How can a helix cover an oily patch whose borders carry opposite charges? That was the problem posed by this site on CALM1 (calmodulin), where aromatic and aliphatic side chains lay among lysines, glutamates and aspartates.

Target sequence: MADKLSEQQIIEFREAFSVYDKDGDGIIAIKELFKVMWSLGQNPTESEMEKILQDVDPDGEGTIDFPDFLTVMAKRQKDTEQEEELRAAFRAFDMDHNGIIE

Starting minibinder, 72 residues: SARARRIRALEILLAKFQGEKAATQRIYAKVYALWKKDPGSKALQKRLRDLRYDINMLSFDIVYTRLKIPRQ

Folding the sequences together gives this model.
Amino acid sequence: MADKLSEQQIIEFREAFSVYDKDGDGIIAIKELFKVMWSLGQNPTESEMEKILQDVDPDGEGTIDFPDFLTVMAKRQKDTEQEEELRAAFRAFDMDHNGIIE
Amino acid sequence: SARARRIRALEILLAKFQGEKAATQRIYAKVYALWKKDPGSKALQKRLRDLRYDINMLSFDIVYTRLKIPRQ
Repeated sequence: MADKLSEQQIIEFREAFSVYDKDGDGIIAIKELFKVMWSLGQNPTESEMEKILQDVDPDGEGTIDFPDFLTVMAKRQKDTEQEEELRAAFRAFDMDHNGIIE
Repeated sequence: SARARRIRALEILLAKFQGEKAATQRIYAKVYALWKKDPGSKALQKRLRDLRYDINMLSFDIVYTRLKIPRQ
């Protein structure tokens, strides 16, 4: 789940999440999810927001808990790291022979 | 029907949010051009941050409203 997040990142994310967790029960309204993300420097596009909402609130309950929030953040970090690796490989060697131009 | 009225209300709300976002983005572009001429201005920096926040919240409103409308 959050296997790619450091302990320091998890502490930071917990602190940001807690700002909106008024009851301290580990659950926030789904609209607060993106406020937490924005406070952490994230800026998801509408397409990214749609995918996140479909993944974490498929039943329309309107809430998200902290473990699900961590999963969102870990996935976004993994995607960013993969993009940087592909970009670096493309710049260094141009080894992608499938014809895709970035 | 009640379902049809709910869907129509959601479509009107979606269009309202989309219009507000477009209008806010146009204002952002104008303030951004001013900021480029005076990048040390704290007032312009704050204005841009506030506009970006508004755009972000409107983007959420658009997505959340659209997800409530059956197959589009």

The binder met the site mainly through its second helix, where all mutations fell unless otherwise noted. Each mutant was made from the running best, initially this starting design, and compared with it. Every structure and binding outcome here came from computation, not experiment.

## Mutant 1: Y53W/V63T/Y64L

The binder's Tyr53 rested on target Trp38, and its Val63 on target Glu46, Met49 and Glu50, while its Tyr64 grazed target Ile30, Leu53 and Gly62. Predicted affinity decreased sharply. No reliable pose emerged, so the contacts could not identify a culprit.

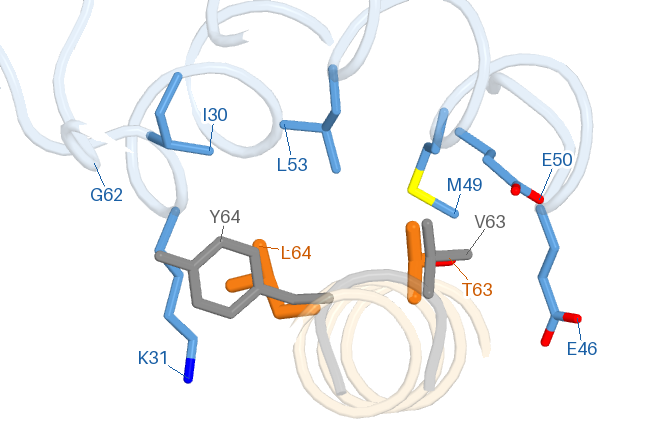
V63T and Y64L near target Glu46, Met49 and Leu53, with old side chains gray, new ones orange and target residues blue. Throughout, dashed lines are the polar contacts of just the one model drawn; the text counts only contacts that most of the models share.

## Mutant 2: M57E

Binder Met57 lay against target Lys35. Replacing it with glutamate was predicted to be neutral, and the mutation was not kept. Glu57 formed salt bridges with target Lys31 and Lys35, which perhaps only repaid the cost of pulling water away from the charges.

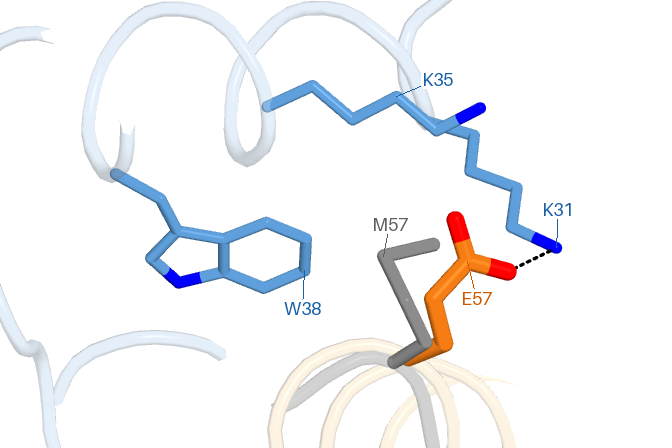
M57E beside target Lys31, Lys35 and Trp38.

## Mutant 3: R52S/I62H/V63H

Binder Arg52 brushed target Trp38 and Asn43, binder Ile62 skimmed target Glu46, and binder Val63 sat against target Glu46, Met49 and Glu50. The calculation strongly disfavored this mutant and could not place it with confidence. Histidine may have been too large and polar for the valine's space.

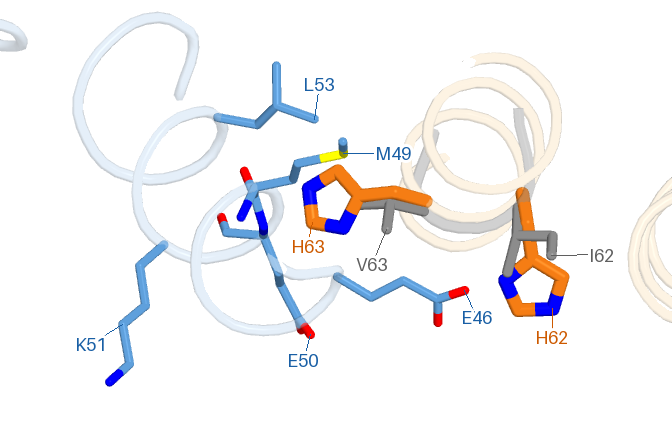
V63H and I62H overlaid on the earlier pose, near target Glu46, Met49 and Glu50.

## Mutant 4: N56Y/S59W/L67T

Binder Asn56 contacted target Trp38, binder Ser59 met target Met49, and binder Leu67 leaned on target Glu50, Leu53 and Gln54. Predicted affinity increased, making this the running best.

The new Tyr56 nestled among target Phe34, Trp38, Pro44 and Met49 and hydrogen-bonded to the Phe34 backbone. Binder Trp59 covered target Thr45, Glu46 and Met49, while binder Thr67 made no lasting contact. The tyrosine plausibly drove the gain, though the three mutations were not separated here.

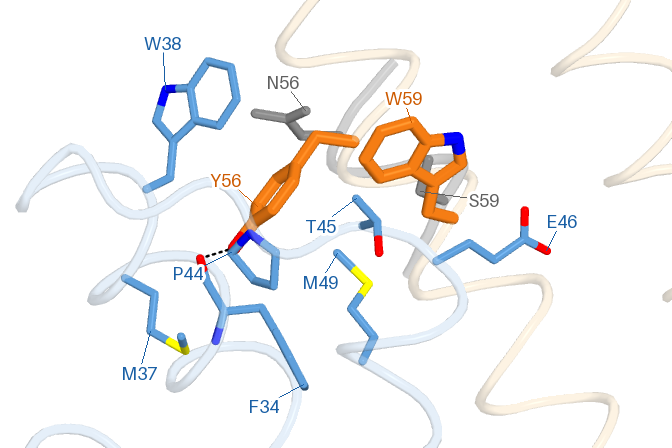
N56Y and S59W among target Phe34, Trp38, Pro44, Glu46 and Met49.

## Mutant 5: R52G/Y53E/R71A

The binder's Tyr53 lay on target Trp38, which its Arg52 just reached, and its Arg71 grazed target Glu50. The mutant was predicted to bind worse. Glu53 still met the tryptophan, and binder Tyr64 gained a hydrogen bond to target Asp57, but binder Tyr56 and Val63 lost target Met49 and Glu50, respectively. Glycine may have loosened the helix.

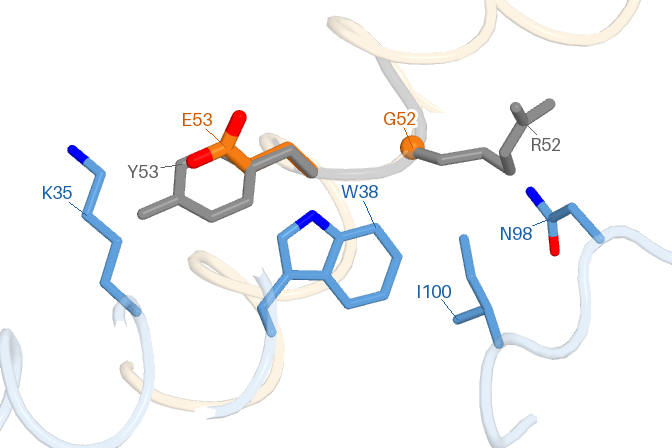
Y53E and R52G near target Lys35 and Trp38, with the old binder overlaid on the new pose.

## Mutant 6: R52L/Y56L/V63F

Binder Arg52 skimmed target Trp38, binder Tyr56 filled the hollow by target Phe34, and binder Val63 touched target Glu46, Met49, Glu50 and Leu53. The modelled interface deteriorated badly, leaving no dependable pose. Leucine could not supply the tyrosine's hydrogen bond, and phenylalanine possibly crowded position 63.

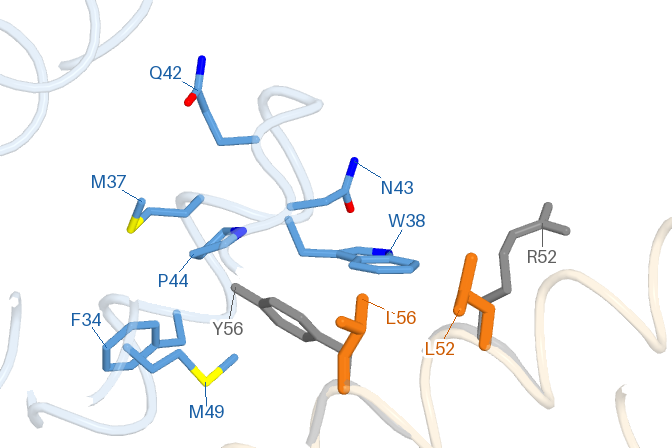
Y56L and R52L overlaid on the earlier pose, near target Phe34, Trp38 and Pro44.

## Mutant 7: R52L/F60T/D61N

Binder Arg52 lightly touched target Trp38, binder Phe60 pressed against target Ile30, Lys31 and Phe34, and binder Asp61 made a salt bridge with that lysine. The combination was predicted to be highly deleterious. Its placement was uncertain, perhaps because a large hydrophobic ring and a charge pair disappeared together.

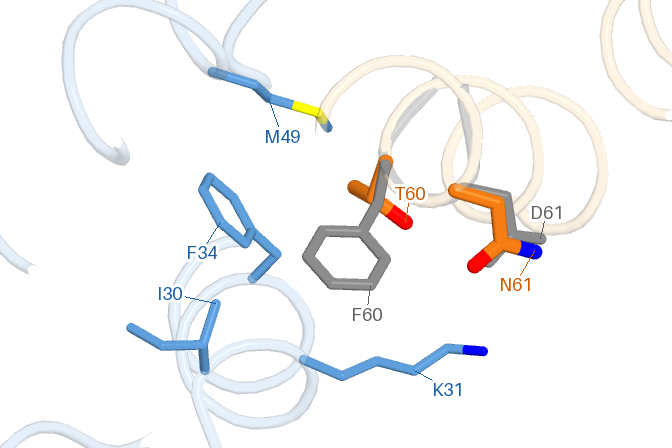
F60T and D61N overlaid on the earlier pose, beside target Ile30, Lys31 and Phe34.

## Mutant 8: M57N/W59L/I62K

Binder Met57 lay along target Lys31 and Lys35, binder Trp59 covered target Thr45, Glu46 and Met49, and binder Ile62 brushed that glutamate. Predicted affinity fell steeply, and no convincing complex formed in the model. Asparagine, a poor helix former, may have contributed.

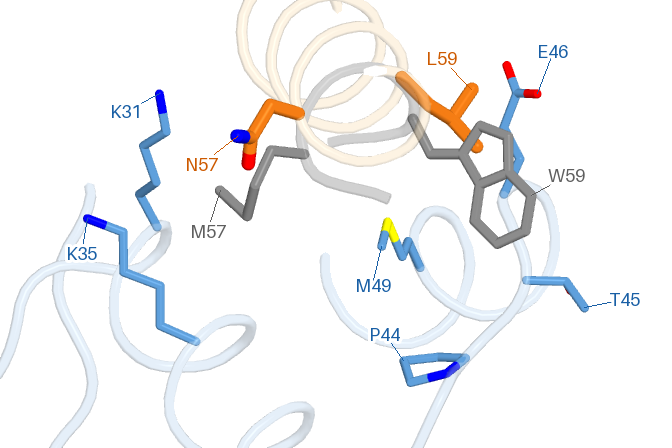
W59L and M57N overlaid on the earlier pose, near target Lys31, Lys35, Glu46 and Met49.

## Mutant 9: R49H/Y56H/V63I

Binder Arg49 just reached target Trp38, binder Tyr56 hydrogen-bonded to target Phe34, and binder Val63 rested on the target helix around Met49. This mutant was predicted to bind far worse and had no trustworthy pose. Histidine was possibly too short to stand in for tyrosine, although isoleucine's extra bulk could also have mattered.

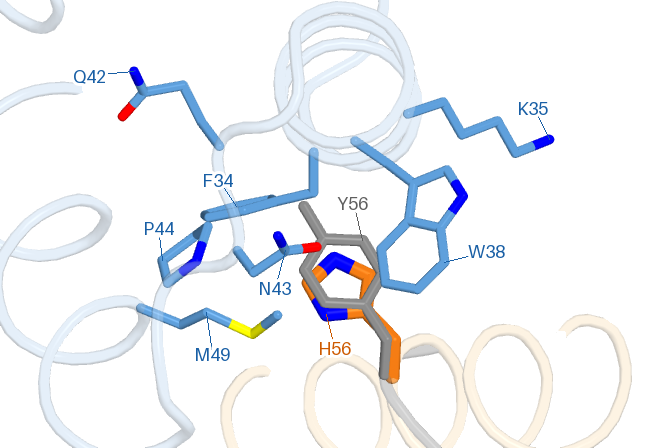
Y56H overlaid on the earlier pose, among target Phe34, Trp38, Pro44 and Met49.

## Mutant 10: Y53F/M57Y/R71E

Binder Tyr53 contacted target Trp38, binder Met57 met target Lys31 and Lys35, and binder Arg71 skimmed target Glu50. The calculation heavily disfavored the set. There was no reliable pose to inspect, but a glutamate at 71 could have been repelled by the target's acidic border.

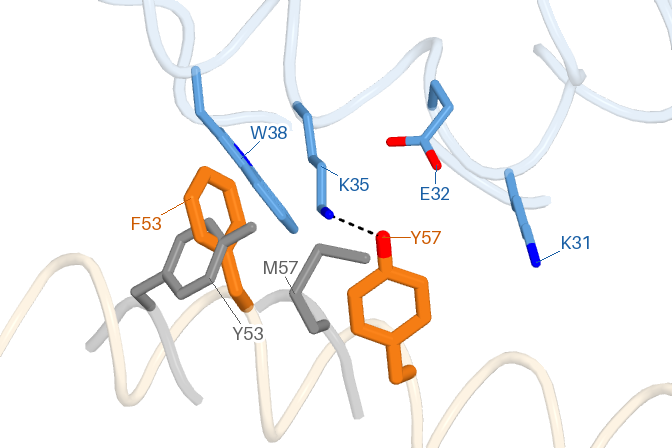
M57Y and Y53F beside target Lys31, Lys35 and Trp38.

## Mutant 11: Y56F

This mutation removed only the hydroxyl of binder Tyr56, the residue hydrogen-bonded to the target's Phe34 backbone. Predicted affinity decreased.

The ring still touched target Phe34, Trp38, Pro44 and Met49, but the hydrogen bond was gone. The pose also shifted, bringing binder Tyr28 against target Ala92 and Phe93, and binder Tyr32 against the latter. The hydroxyl probably helped fix the helix in place, since hydrogen bonds are more directional than hydrophobic contacts.

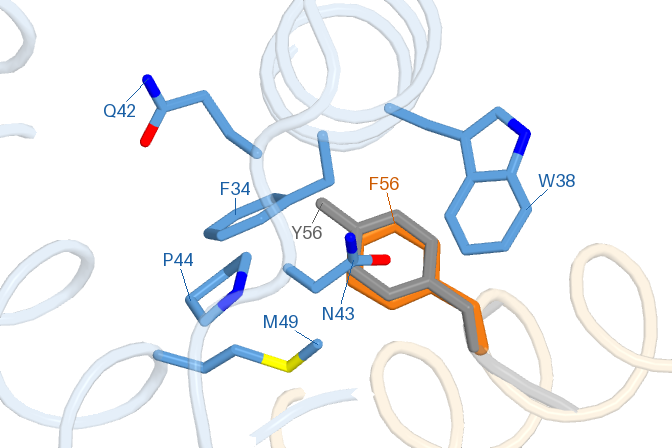
Y56F near target Phe34, Trp38 and Pro44, with the old binder overlaid on the new pose.

## Mutant 12: Q18E/W35Y/W59S

Gln18 and Trp35, on the binder's first helix, had no persistent target contact, whereas its Trp59 covered target Thr45, Glu46 and Met49. The modelled interface improved greatly, and this became the running best.

Binder Glu18 and Tyr35 stayed out of steady contact. The restored Ser59 touched target Glu46 and Met49, and binder Arg52 settled onto target Trp38. Shedding the bulky tryptophan at 59 may have let the helix seat better, but the first-helix mutations could have helped indirectly.

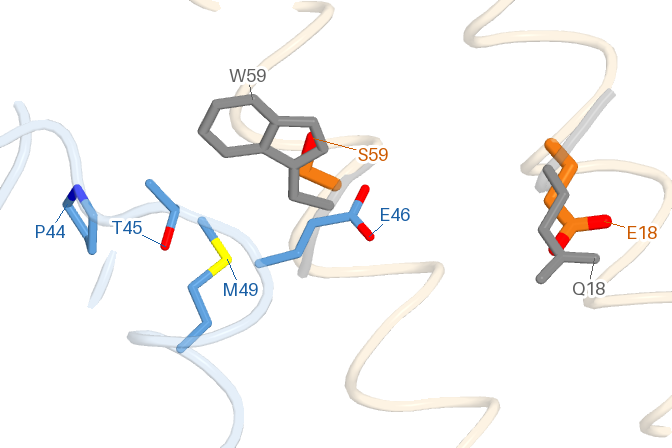
W59S and Q18E, shown with target Pro44, Thr45, Glu46 and Met49.

## Mutant 13: Y56W/F60M/I62L

Binder Tyr56 occupied the hollow by target Phe34 and Trp38, binder Phe60 met target Ile30, Lys31, Phe34 and Met49, and binder Ile62 grazed target Glu46. The mutant was predicted to bind much worse, with no well-defined pose. All three replacements were hydrophobic, suggesting that oiliness could not substitute for shape or the tyrosine's hydroxyl.

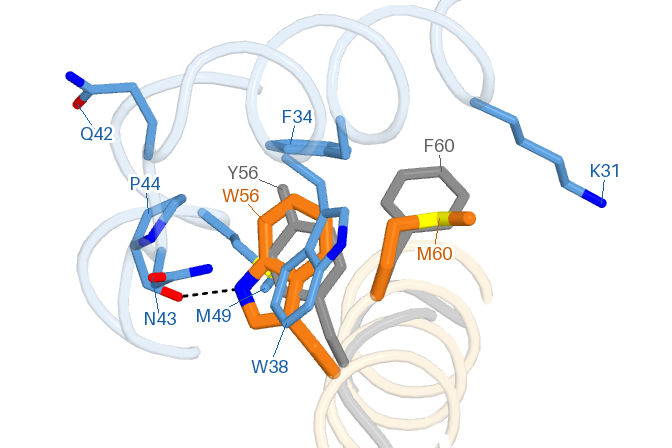
Y56W and F60M among target Lys31, Phe34, Trp38 and Met49.

## Mutant 14: R52I/M57W/F60D

Binder Arg52 rested on target Trp38, binder Met57 on target Lys31 and Lys35, and binder Phe60 on the patch around target Phe34. These mutations were predicted to be severely deleterious, and the binder's position was unresolved. Burying aspartate in place of a phenyl ring would likely have been costly.

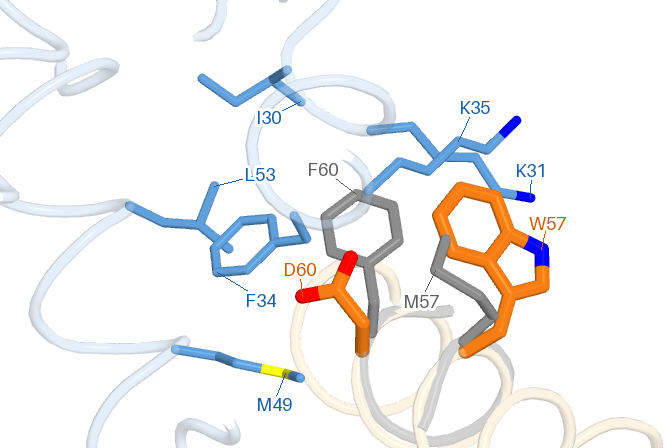
F60D and M57W overlaid on the earlier pose, near target Ile30, Lys31, Phe34 and Lys35.

## Mutant 15: R52I/Y53L/Y64I

The binder's Arg52 and Tyr53 both leaned on target Trp38, and its Tyr64 on target Ile30 and Leu53. Predicted affinity dropped sharply. The new Ile52 and Leu53 kept the tryptophan contact, but Ile64 only brushed target Leu53 and Gly60, and binder Phe60 lost target Met49. Shorter side chains probably covered the patch less well.

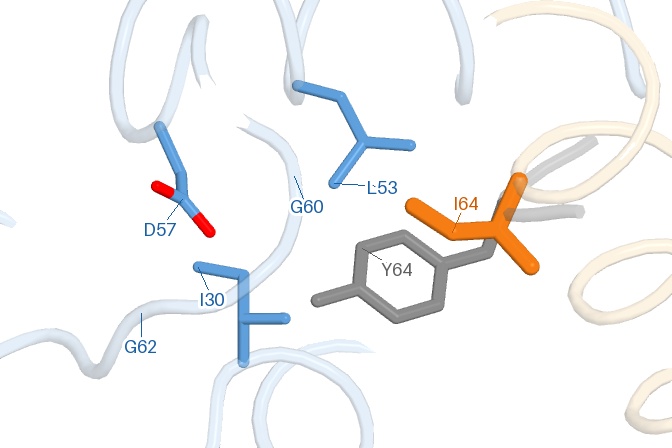
Y64I near target Ile30, Leu53 and Gly60.

## Mutant 16: M57R/S59A/T67A

Binder Met57 lay along target Lys31 and Lys35, binder Ser59 met target Glu46 and Met49, and binder Thr67 skimmed target Leu53. The modelled interface deteriorated greatly.

In the binder, Ala59 kept the serine's partners, while Arg57 and Ala67 had no stable ones. Binder Arg66 gained a salt bridge to target Glu50, but binder Arg52 and Asp61 lost their hold on target Trp38 and Lys31, respectively. The target's lysines may have repelled the new arginine.

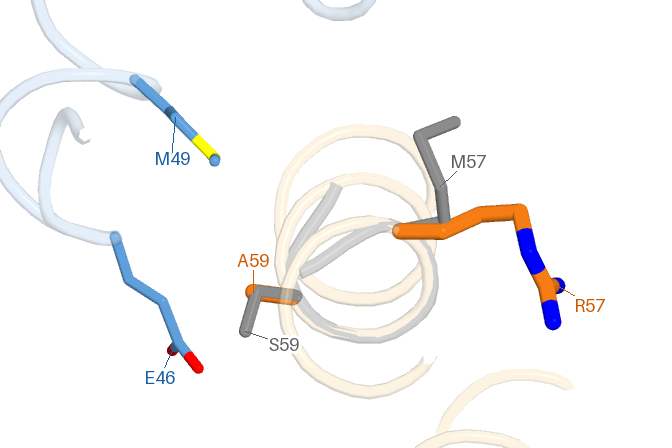
S59A and M57R with target Glu46 and Met49, the old binder overlaid on the new pose.

## Mutant 17: P70K

Pro70, near the binder's C-terminus, made no sustained contact with the target. Lysine there was predicted to be beneficial, giving a new running best. Lys70 formed a salt bridge with target Glu50, while binder Arg71 gained one with target Asp57, plus hydrogen bonds to the backbone of target Asp57 and Pro58. Besides adding a complementary charge, the mutation may have let the helix end reach this loop by removing proline.

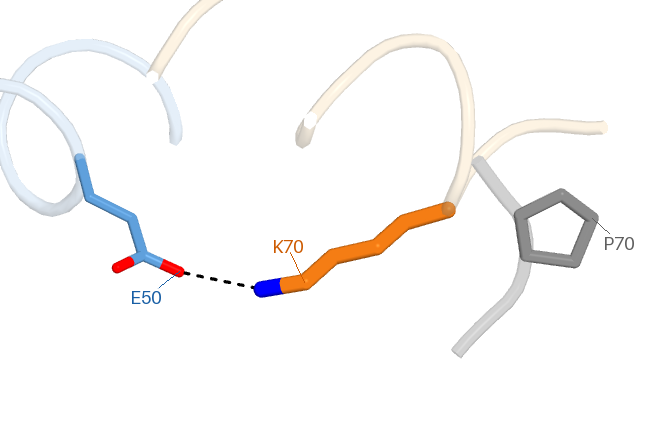
P70K beside target Glu50.

## Mutant 18: R52N

In the running best, binder Arg52 only grazed target Trp38. Predicted affinity was essentially unchanged by asparagine, so arginine stayed. Asn52 made a similarly faint contact, and binder Arg71 lost touch with target Gly60. The long side chain at 52 apparently contributed little.

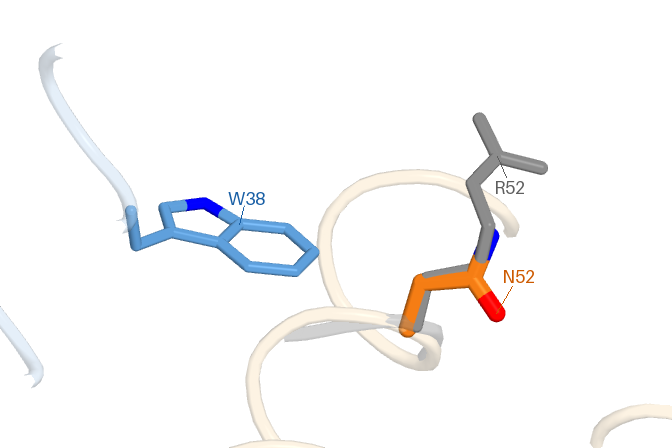
R52N beside target Trp38.

## The final design

Mutant 17 was the overall best and was predicted to bind far better than the starting design, with a confidently modelled interface. It carried Q18E/W35Y/N56Y/L67T/P70K, position 59 having returned to serine.

Final sequence: SARARRIRALEILLAKFEGEKAATQRIYAKVYALYKKDPGSKALQKRLRDLRYDIYMLSFDIVYTRTKIKRQ

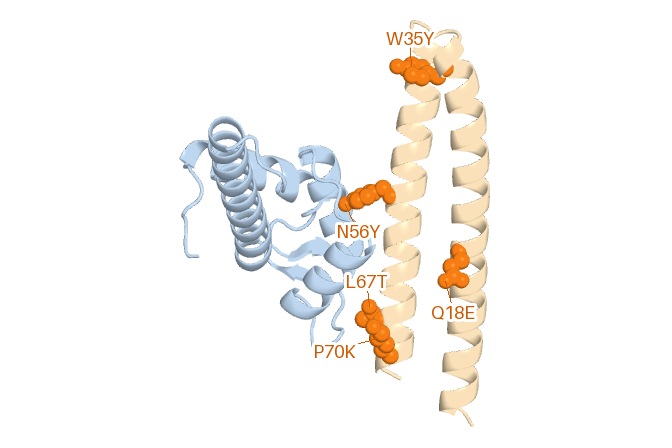
The final complex, with the target pale blue, the binder pale orange and side chains that differ from the start as orange spheres.

## What this target wanted

The predictions favored a helix with an aromatic core. The clearest preference was for tyrosine at binder position 56, its ring among target Phe34, Trp38, Pro44 and Met49 and its hydroxyl available to the backbone. The binder's Phe60, Val63 and Tyr64 extended the hydrophobic cover, and its Tyr53 lay on target Trp38. Every mutant altering these four was disfavored, though none was changed alone. At position 59, a small serine sufficed.

Around that core, the favored design matched the target's charges. Binder Asp61 paired with target Lys31, while on the acidic side the binder's Lys21 and Arg66 met target Glu46, its Lys70 met target Glu50, and its Arg71 met target Asp57. Extra salt bridges did not guarantee a gain: glutamate at binder position 57 merely equalled methionine.

The calculations argued most directly against losing the hydroxyl at binder position 56 or keeping proline at 70. More tentatively, because the mutations came in groups, they argued against small or polar residues at 60, larger or polar ones at 63, a shorter one at 64, and charges at 57 or 71 that faced like charges on the target.